# Designing a minibinder for an intestinal fatty acid-binding protein

The target is intestinal fatty acid-binding protein from Lingula unguis.

Target sequence: MAAVDFSGSWKVYRSENFEAFMNKVGIGFIKKKIAANTNPTVTIEQNEDNFKTKFSMGPISKESAFAIGTEMNVDEFDKKMKTTPAWEGSKLVFRCVPVDGDGDSVIMTREIVDGEMVQEMTCGEVTSKRFFKRVQ

Starting binder: SELIRRLIEKGDEAAAAAARKSPATRRRIAGLLDEVLRVVFRYYRKGSPDIDRAFVERLIRELREVL

Computed backbone of the complex, before any changes:
Amino acid sequence: MAAVDFSGSWKVYRSENFEAFMNKVGIGFIKKKIAANTNPTVTIEQNEDNFKTKFSMGPISKESAFAIGTEMNVDEFDKKMKTTPAWEGSKLVFRCVPVDGDGDSVIMTREIVDGEMVQEMTCGEVTSKRFFKRVQ
Amino acid sequence: SELIRRLIEKGDEAAAAAARKSPATRRRIAGLLDEVLRVVFRYYRKGSPDIDRAFVERLIRELREVL
């Protein structure tokens, strides 16, 4: 049963400690420059515990689908990771671990706070937040 | 585009390798990375798919050559 409905189109408008997070995870130089200088849109279609997402940044888009409780591969953070998406209260939680055992784990959460989506990402002692406002 | 994705990946490979290269090669890598960033930001910022494919293919080849 879905705790929160994340459906909508969401655009990043503010980030905290994002470059430090990317450095900690080891994001490549070009990718880091892109991420630090763009404000992507995430479009989410949620039906209970099933999600279809579309990440858009300029002419680039990526689509993915996942379900709560079903393990999935994560191609983010410049390495192959796996996670089983879960609800923790009203938070959507991705505890990502490296597939090949090489590198740090990442915990990513999404939550709706006062009509905005807040994404928190933690690697080791480094925590970053990205704030998304709903768009058309 | 697939071509831009390949350019980004090769650029990041060269950037990671730069520390173990000669000073001359590091300078060449720095110049190539500047060109990569210019192409990529035009593509992402403008949302324009108007890519000089021959130029990008050359950048990818030159990046491969310094690895």

All structures and binding effects here are computed, and only experiments could confirm them.

## Trial 1

Would I8V/D12Q be a step backward for this binder?

Prediction: Yes, binding worsens greatly. In the binder's first helix, Ile8 rests against target Ile30, Lys31 and Ile34, whereas the shorter valine reaches only Ile30. Gln12 keeps Asp12's hydrogen bonds to the target backbone at Phe29, Ile30 and Lys31. Lost hydrophobic contact is a plausible cause, though losing the aspartate's charge may also matter.

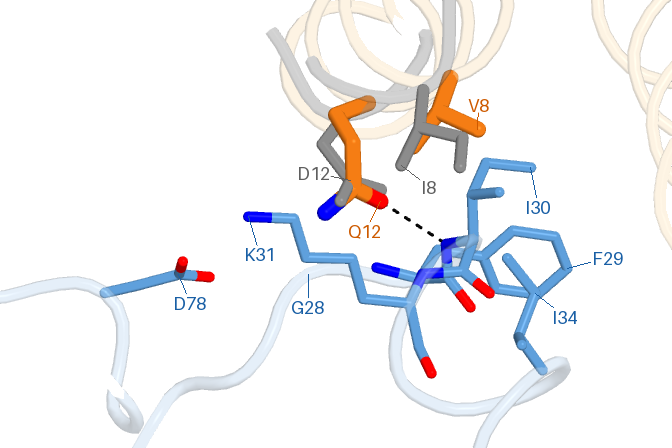
I8V/D12Q near target Ile30, Lys31 and Ile34, with old side chains gray, new ones orange and target residues blue. Here and below, any dashes link polar atoms that lie close in one sampled model; the text follows the consensus of the predictions, so the two can differ.

## Trial 2

Does D12W/A15S strengthen or weaken the complex with the target?

Prediction: Weakens it severely, leaving no reliable binding geometry. Bulky tryptophan probably cannot reproduce Asp12's hydrogen bonds to the target backbone. Serine, meanwhile, adds a polar group where binder Ala15 meets the ring of target Phe29.

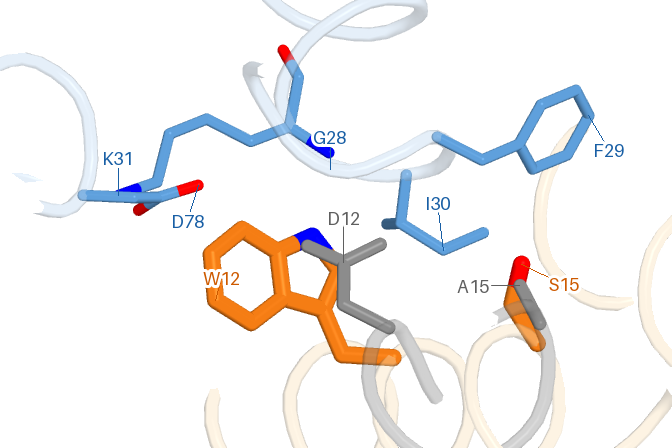
D12W/A15S beside target Gly28 through Lys31.

## Trial 3

What's the verdict on V36F/V40I/F41Y/Y43M?

Prediction: Unfavourable, with much weaker binding. These second-helix positions keep their target partners, while Ile40 adds target Pro59 and Tyr41 hydrogen-bonds to target Asn37 and the Lys33 backbone. However, binder Asp12 loses its bond to target Lys31, and binder Leu37 leaves target Phe29. The larger side chains may shift the binder enough to outweigh the new contacts.

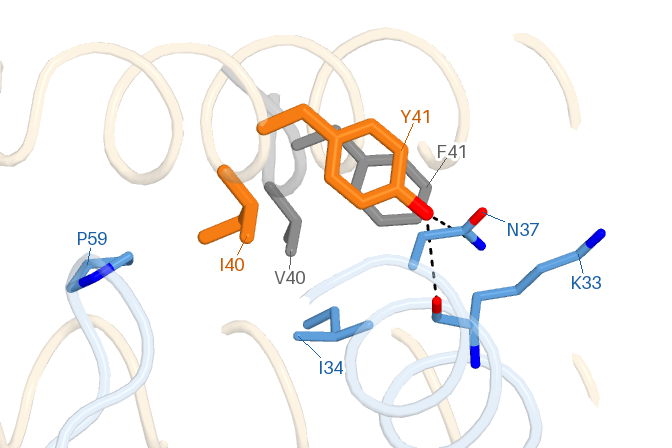
V40I and F41Y with target Lys33, Ile34, Asn37 and Pro59.

## Trial 4

In what direction, if any, would R5E/R45I move binding to the target?

Prediction: Upward. Neither original arginine holds a steady contact. Now Ile45, in the second helix, lies against target Asn37, and Glu5, in the first, grazes target Ile60. The added contact may help, as may reducing positive charge opposite a lysine-rich surface. Both changes enter the baseline.

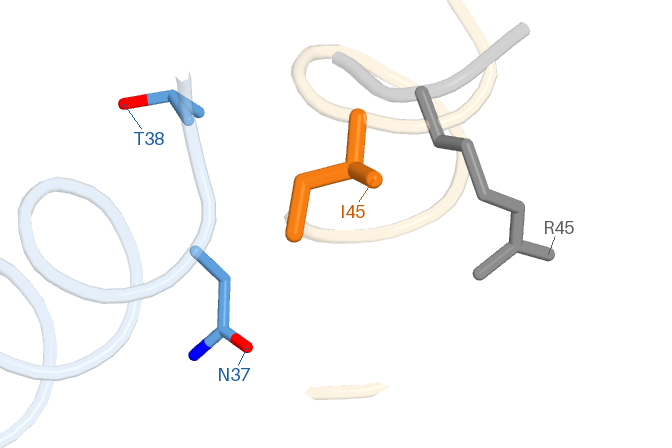
R45I near target Asn37 and Thr38.

## Trial 5

For the I8M/D12E/Y43L/Y44L variant, which way does binding go, if it moves at all?

Prediction: Downward: binding deteriorates. Glu12 bonds to the target backbone from Phe29 through Lys31, and Leu43 still meets target Pro59. But Met8 gives up target Lys31 and Ile34, Leu44 gives up target Met57, and binder Ile45 leaves target Asn37. Shape seems to matter here as well as hydrophobicity.

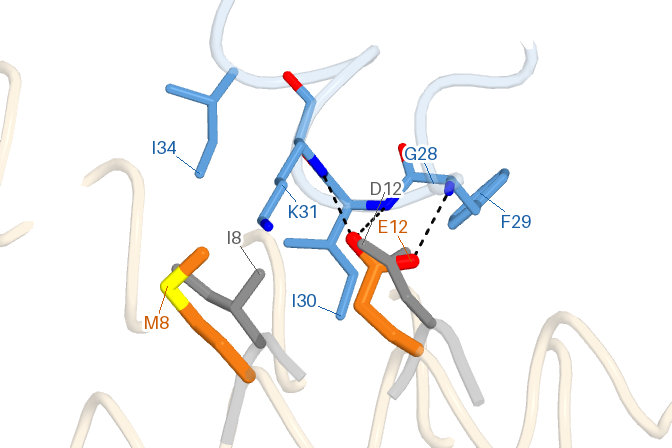
I8M/D12E with target Gly28 through Lys31 and Ile34.

## Trial 6

How's binding affected by A15V/V36Y?

Prediction: Very negatively, and the binder finds no dependable placement. Its Ala15 and Val36, on different helices, sit against target Phe29 and Ile30, respectively. Enlarging both may crowd these neighbouring hydrophobic side chains.

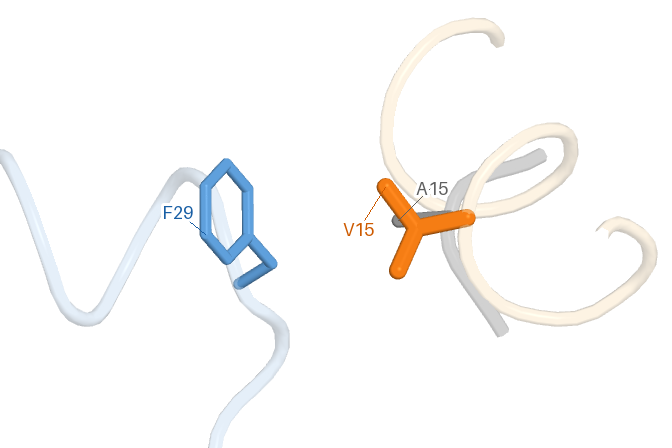
A15V beside target Phe29.

## Trial 7

Would E9D/A16R/R20G/Y44F set this binder back?

Prediction: No, it is a step forward. Two first-helix positions that lacked steady contacts now form salt bridges: Asp9 with target Lys31, and Arg16 with target Asp78. Phe44 keeps the tyrosine's hydrophobic target partners, Ile34, Met57 and Ile60, without needing a hydroxyl. Position 20 remains out of contact, while binder Pro49 gains target Pro59. Charge pairing is an attractive explanation, but no change is tested alone. All four join the baseline.

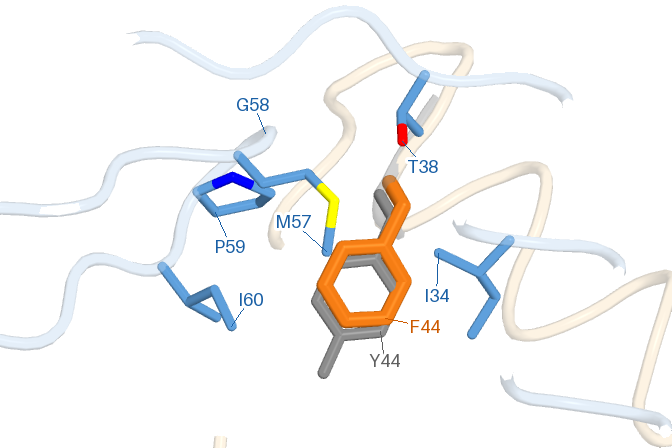
Y44F among target Ile34, Met57 and Ile60.

## Trial 8

Does G11A/V40L tighten or loosen the complex?

Prediction: Loosens it. Ala11 turns glycine's glancing contact with target Ile30 into a fuller one, but Leu40 loses Ile30 and retains only target Ile34. Binder Val36 also loses Ile30, and binder Ile8 loses Ile34. The extra bulk may disturb how both helices fit around these isoleucines.

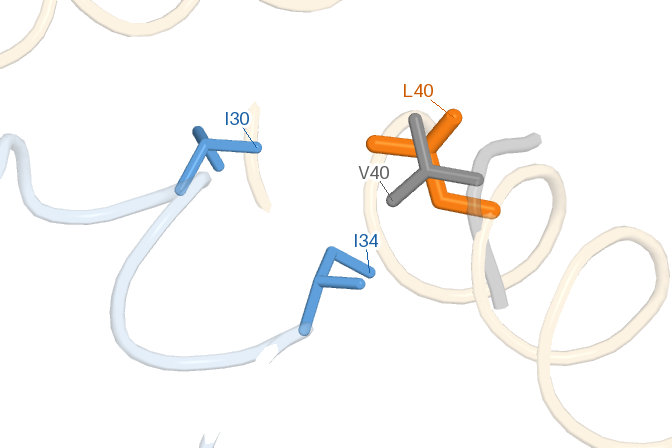
V40L with target Ile30 and Ile34.

## Trial 9

What's the verdict on G11H/L33F/L37V/Y43D?

Prediction: Strongly unfavourable, with no convincing complex. Binder Leu33 and Leu37 normally share target Phe29, and Leu37 also reaches target Ile30 and Lys33. Reshaping that pair could spoil the fit. So could placing histidine beside target Ile30, or a charged aspartate against target Pro59 and Ile60.

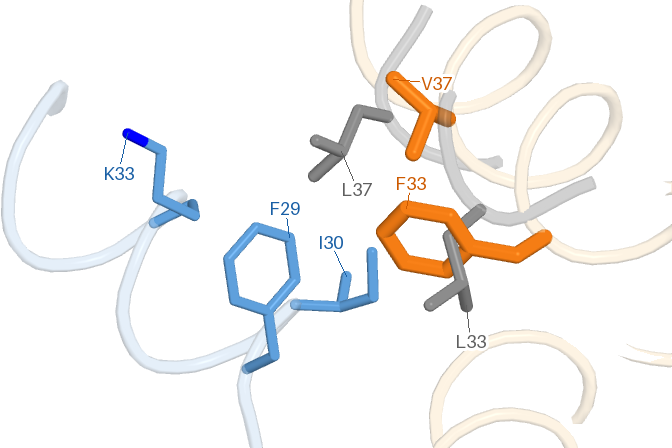
L33F/L37V with target Phe29, Ile30 and Lys33.

## Trial 10

In what direction, if any, would G11N/D12N/F41L/Y43E move binding?

Prediction: Sharply downward, and the binder's placement becomes uncertain. Asn12 resembles aspartate but lacks the charge that suits backbone NH groups at the start of the target's helix. Asn11 and Glu43 bring polar groups to hydrophobic contacts, and Leu41 removes the ring beside target Lys33. Any of these could contribute.

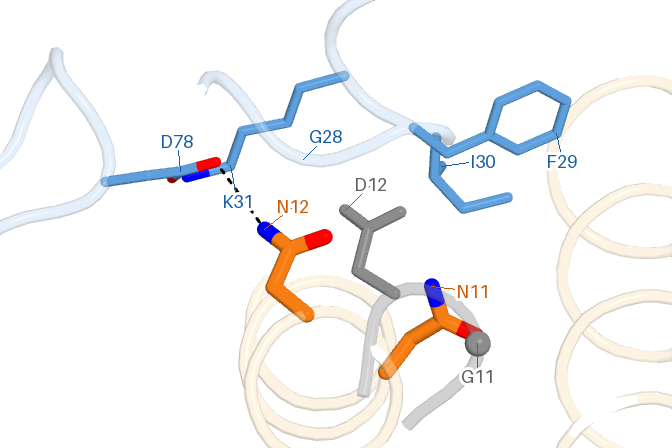
G11N/D12N beside target Gly28 through Lys31.

## Trial 11

For the R27E/V40L variant, is there any shift in binding?

Prediction: No directional change to speak of. Position 27, in the second helix, has no steady target contact with either charge. Leu40 again keeps target Ile34 and loses Ile30. This suggests that leucine is tolerable and that Ala11 contributed to the decline in trial 8, unless Glu27 is masking a cost. The baseline stands.

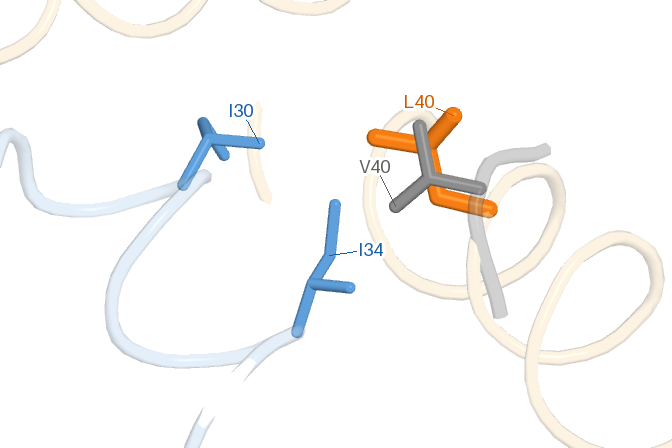
V40L beside target Ile30 and Ile34.

## Trial 12

How's binding affected by L33F/F44A?

Prediction: Negatively, by a wide margin. Ala44 abandons target Ile34, Met57 and Ile60 and meets only Pro59. Phe33 adds target Ile30 to its Phe29 contact, but binder Leu37 loses target Ile30 and Lys33. New contacts from binder Ile4 and Glu5 do not compensate. Removing the ring at 44 probably leaves a hydrophobic gap, although Phe33 may share the blame.

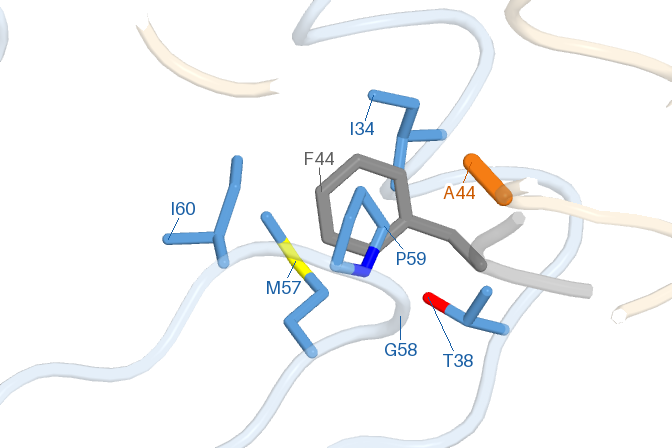
F44A with target Ile34 and Met57 through Ile60.

## Trial 13

Would E5R/P49V be a step backward?

Prediction: No, more like standing still. Restoring Arg5 removes only a faint contact with target Lys62, and Val49, in a binder loop, meets target Pro59 as proline does. The bridge from binder Arg16 to target Asp78 disappears without an evident penalty, so it may be dispensable. The result also hints that Ile45 mattered more than Glu5 in trial 4. Neither change is kept.

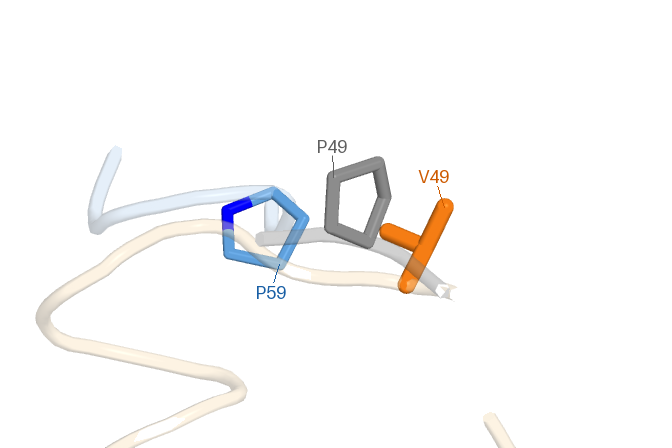
P49V beside target Pro59.

## Trial 14

Does D12E/R16A/V40E/Y43L strengthen or weaken the complex?

Prediction: Weakens it greatly. Glu12 preserves the backbone hydrogen bonds, but Ala16 cannot pair with target Asp78, and binder Asp9 loses its bridge to target Lys31. Leu43 loses target Ile60. Glu40 loses target Ile30 and sets a carboxylate against hydrophobic Ile34, which is probably costly.

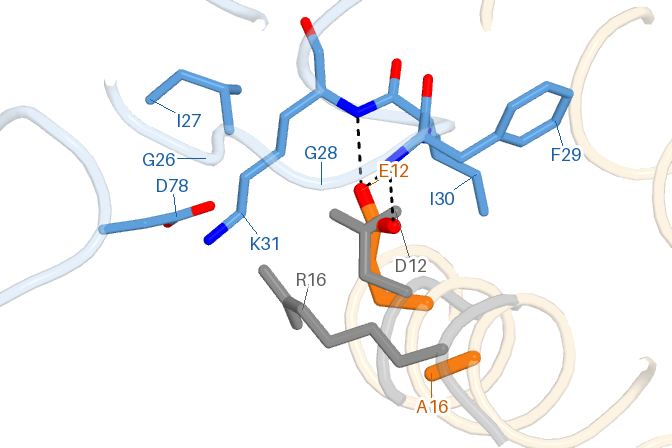
D12E/R16A near target Gly28 through Lys31 and Asp78.

## Trial 15

What's the verdict on D9G/L33W/L37K/F41A?

Prediction: Very unfavourable, with no trustworthy bound arrangement. Gly9 cannot bridge to target Lys31, and Ala41 removes the ring that meets target Lys33. Trp33 may crowd target Phe29, while Lys37 brings positive charge to a hydrophobic site beside target Lys33. Their separate costs are unknown.

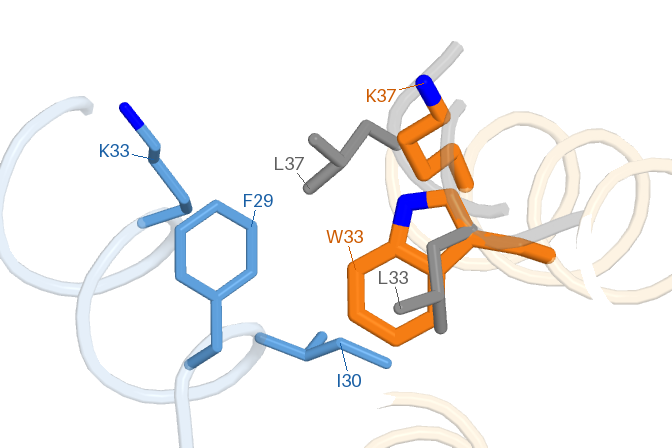
L33W/L37K with target Phe29, Ile30 and Lys33.

## Trial 16

Which way, if any, would L33H/F44Y move binding?

Prediction: Downward. His33 still meets target Phe29, and Tyr44 keeps all of phenylalanine's partners. Elsewhere, binder Asp12 loses its bond to target Lys31, binder Arg16 parts from target Asp78, and binder Val40 leaves target Ile30. Both replacements add polarity at hydrophobic sites, which may subtly unsettle the fit.

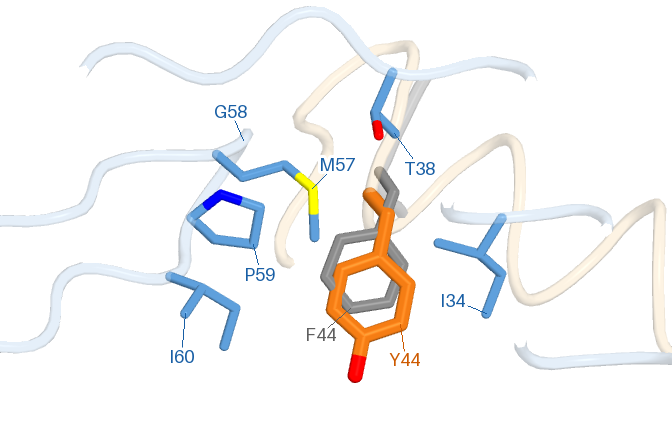
F44Y among target Ile34, Met57 and Ile60.

## Trial 17

For the D12Y/L33F variant, what is the direction of any change in binding?

Prediction: Steeply downward, with no well-defined complex. Tyrosine replaces the compact carboxylate that accepts hydrogen bonds from the target backbone, and Phe33 adds bulk beside target Phe29. Since a variant carrying Phe33 still docks in trial 12, Tyr12 is the stronger suspect.

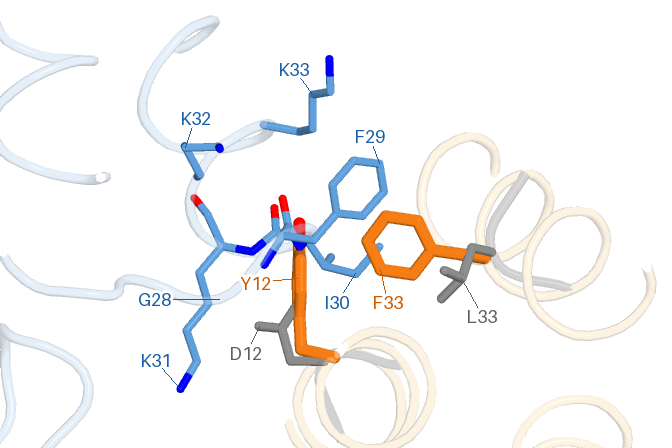
D12Y/L33F laid onto the earlier design's pose, beside target Gly28 through Lys33.

## Trial 18

How's binding affected by I8V/V36W/F44I/S48M?

Prediction: Very negatively, and no credible docking emerges. Val8 shortens a side chain that spans target Ile30, Lys31 and Ile34, while Trp36 may crowd Ile30. Ile44 removes the ring contacting target Met57 and Ile60. Met48 enlarges a loop residue that only skims target Pro59. No single change can be blamed.

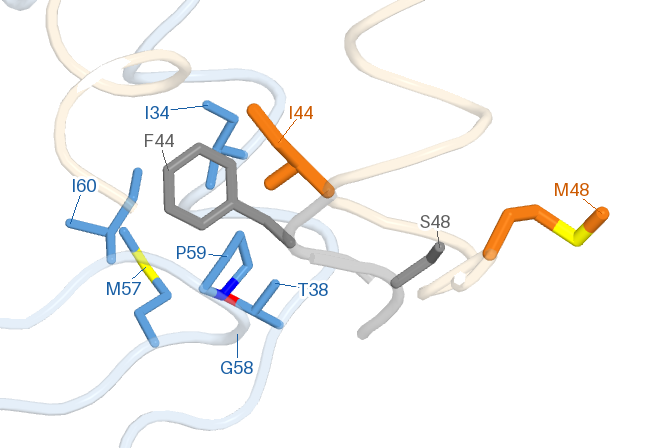
F44I and S48M near target Ile34 and Met57 through Ile60.

## What this target wants from a binder

The best design by predicted binding comes from trial 7 and carries R5E/E9D/A16R/R20G/R45I/Y44F relative to the start.

Final binder: SELIERLIDKGDEAARAAAGKSPATRRRIAGLLDEVLRVVFRYFIKGSPDIDRAFVERLIRELREVL

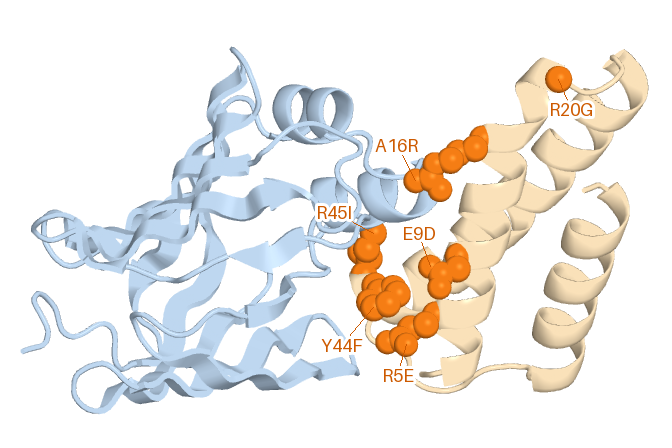
The final complex, with the target pale blue, the binder pale orange and side chains that differ from the start as orange spheres.

The predictions favor a closely fitted hydrophobic surface around target Phe29, Ile30 and Ile34, supplied by binder Ile8, Leu33, Val36, Leu37 and Val40. They also favor an aromatic ring at binder position 44, preferably phenylalanine, against target Ile34, Met57 and Ile60. Binder Phe41, Tyr43 and Ile45 extend the surface to target Lys33, Pro59 and Asn37, respectively.

Among polar contacts, they favor binder Asp12 hydrogen-bonding to the target backbone from Phe29 through Lys31. Every variant replacing it fares worse, even when those bonds survive, though each carries other changes too. Binder Asp9 and Arg16 offer complementary charges to target Lys31 and Asp78, with the latter bridge apparently optional. Binder positions 5, 27 and 49 seem more permissive.

Because changes come in groups, the cautions are inferences. The predictions argue against extra bulk at binder positions 11, 12, 15, 33 and 36, smaller side chains at 8 and 44, and charges at 37, 40 and 43.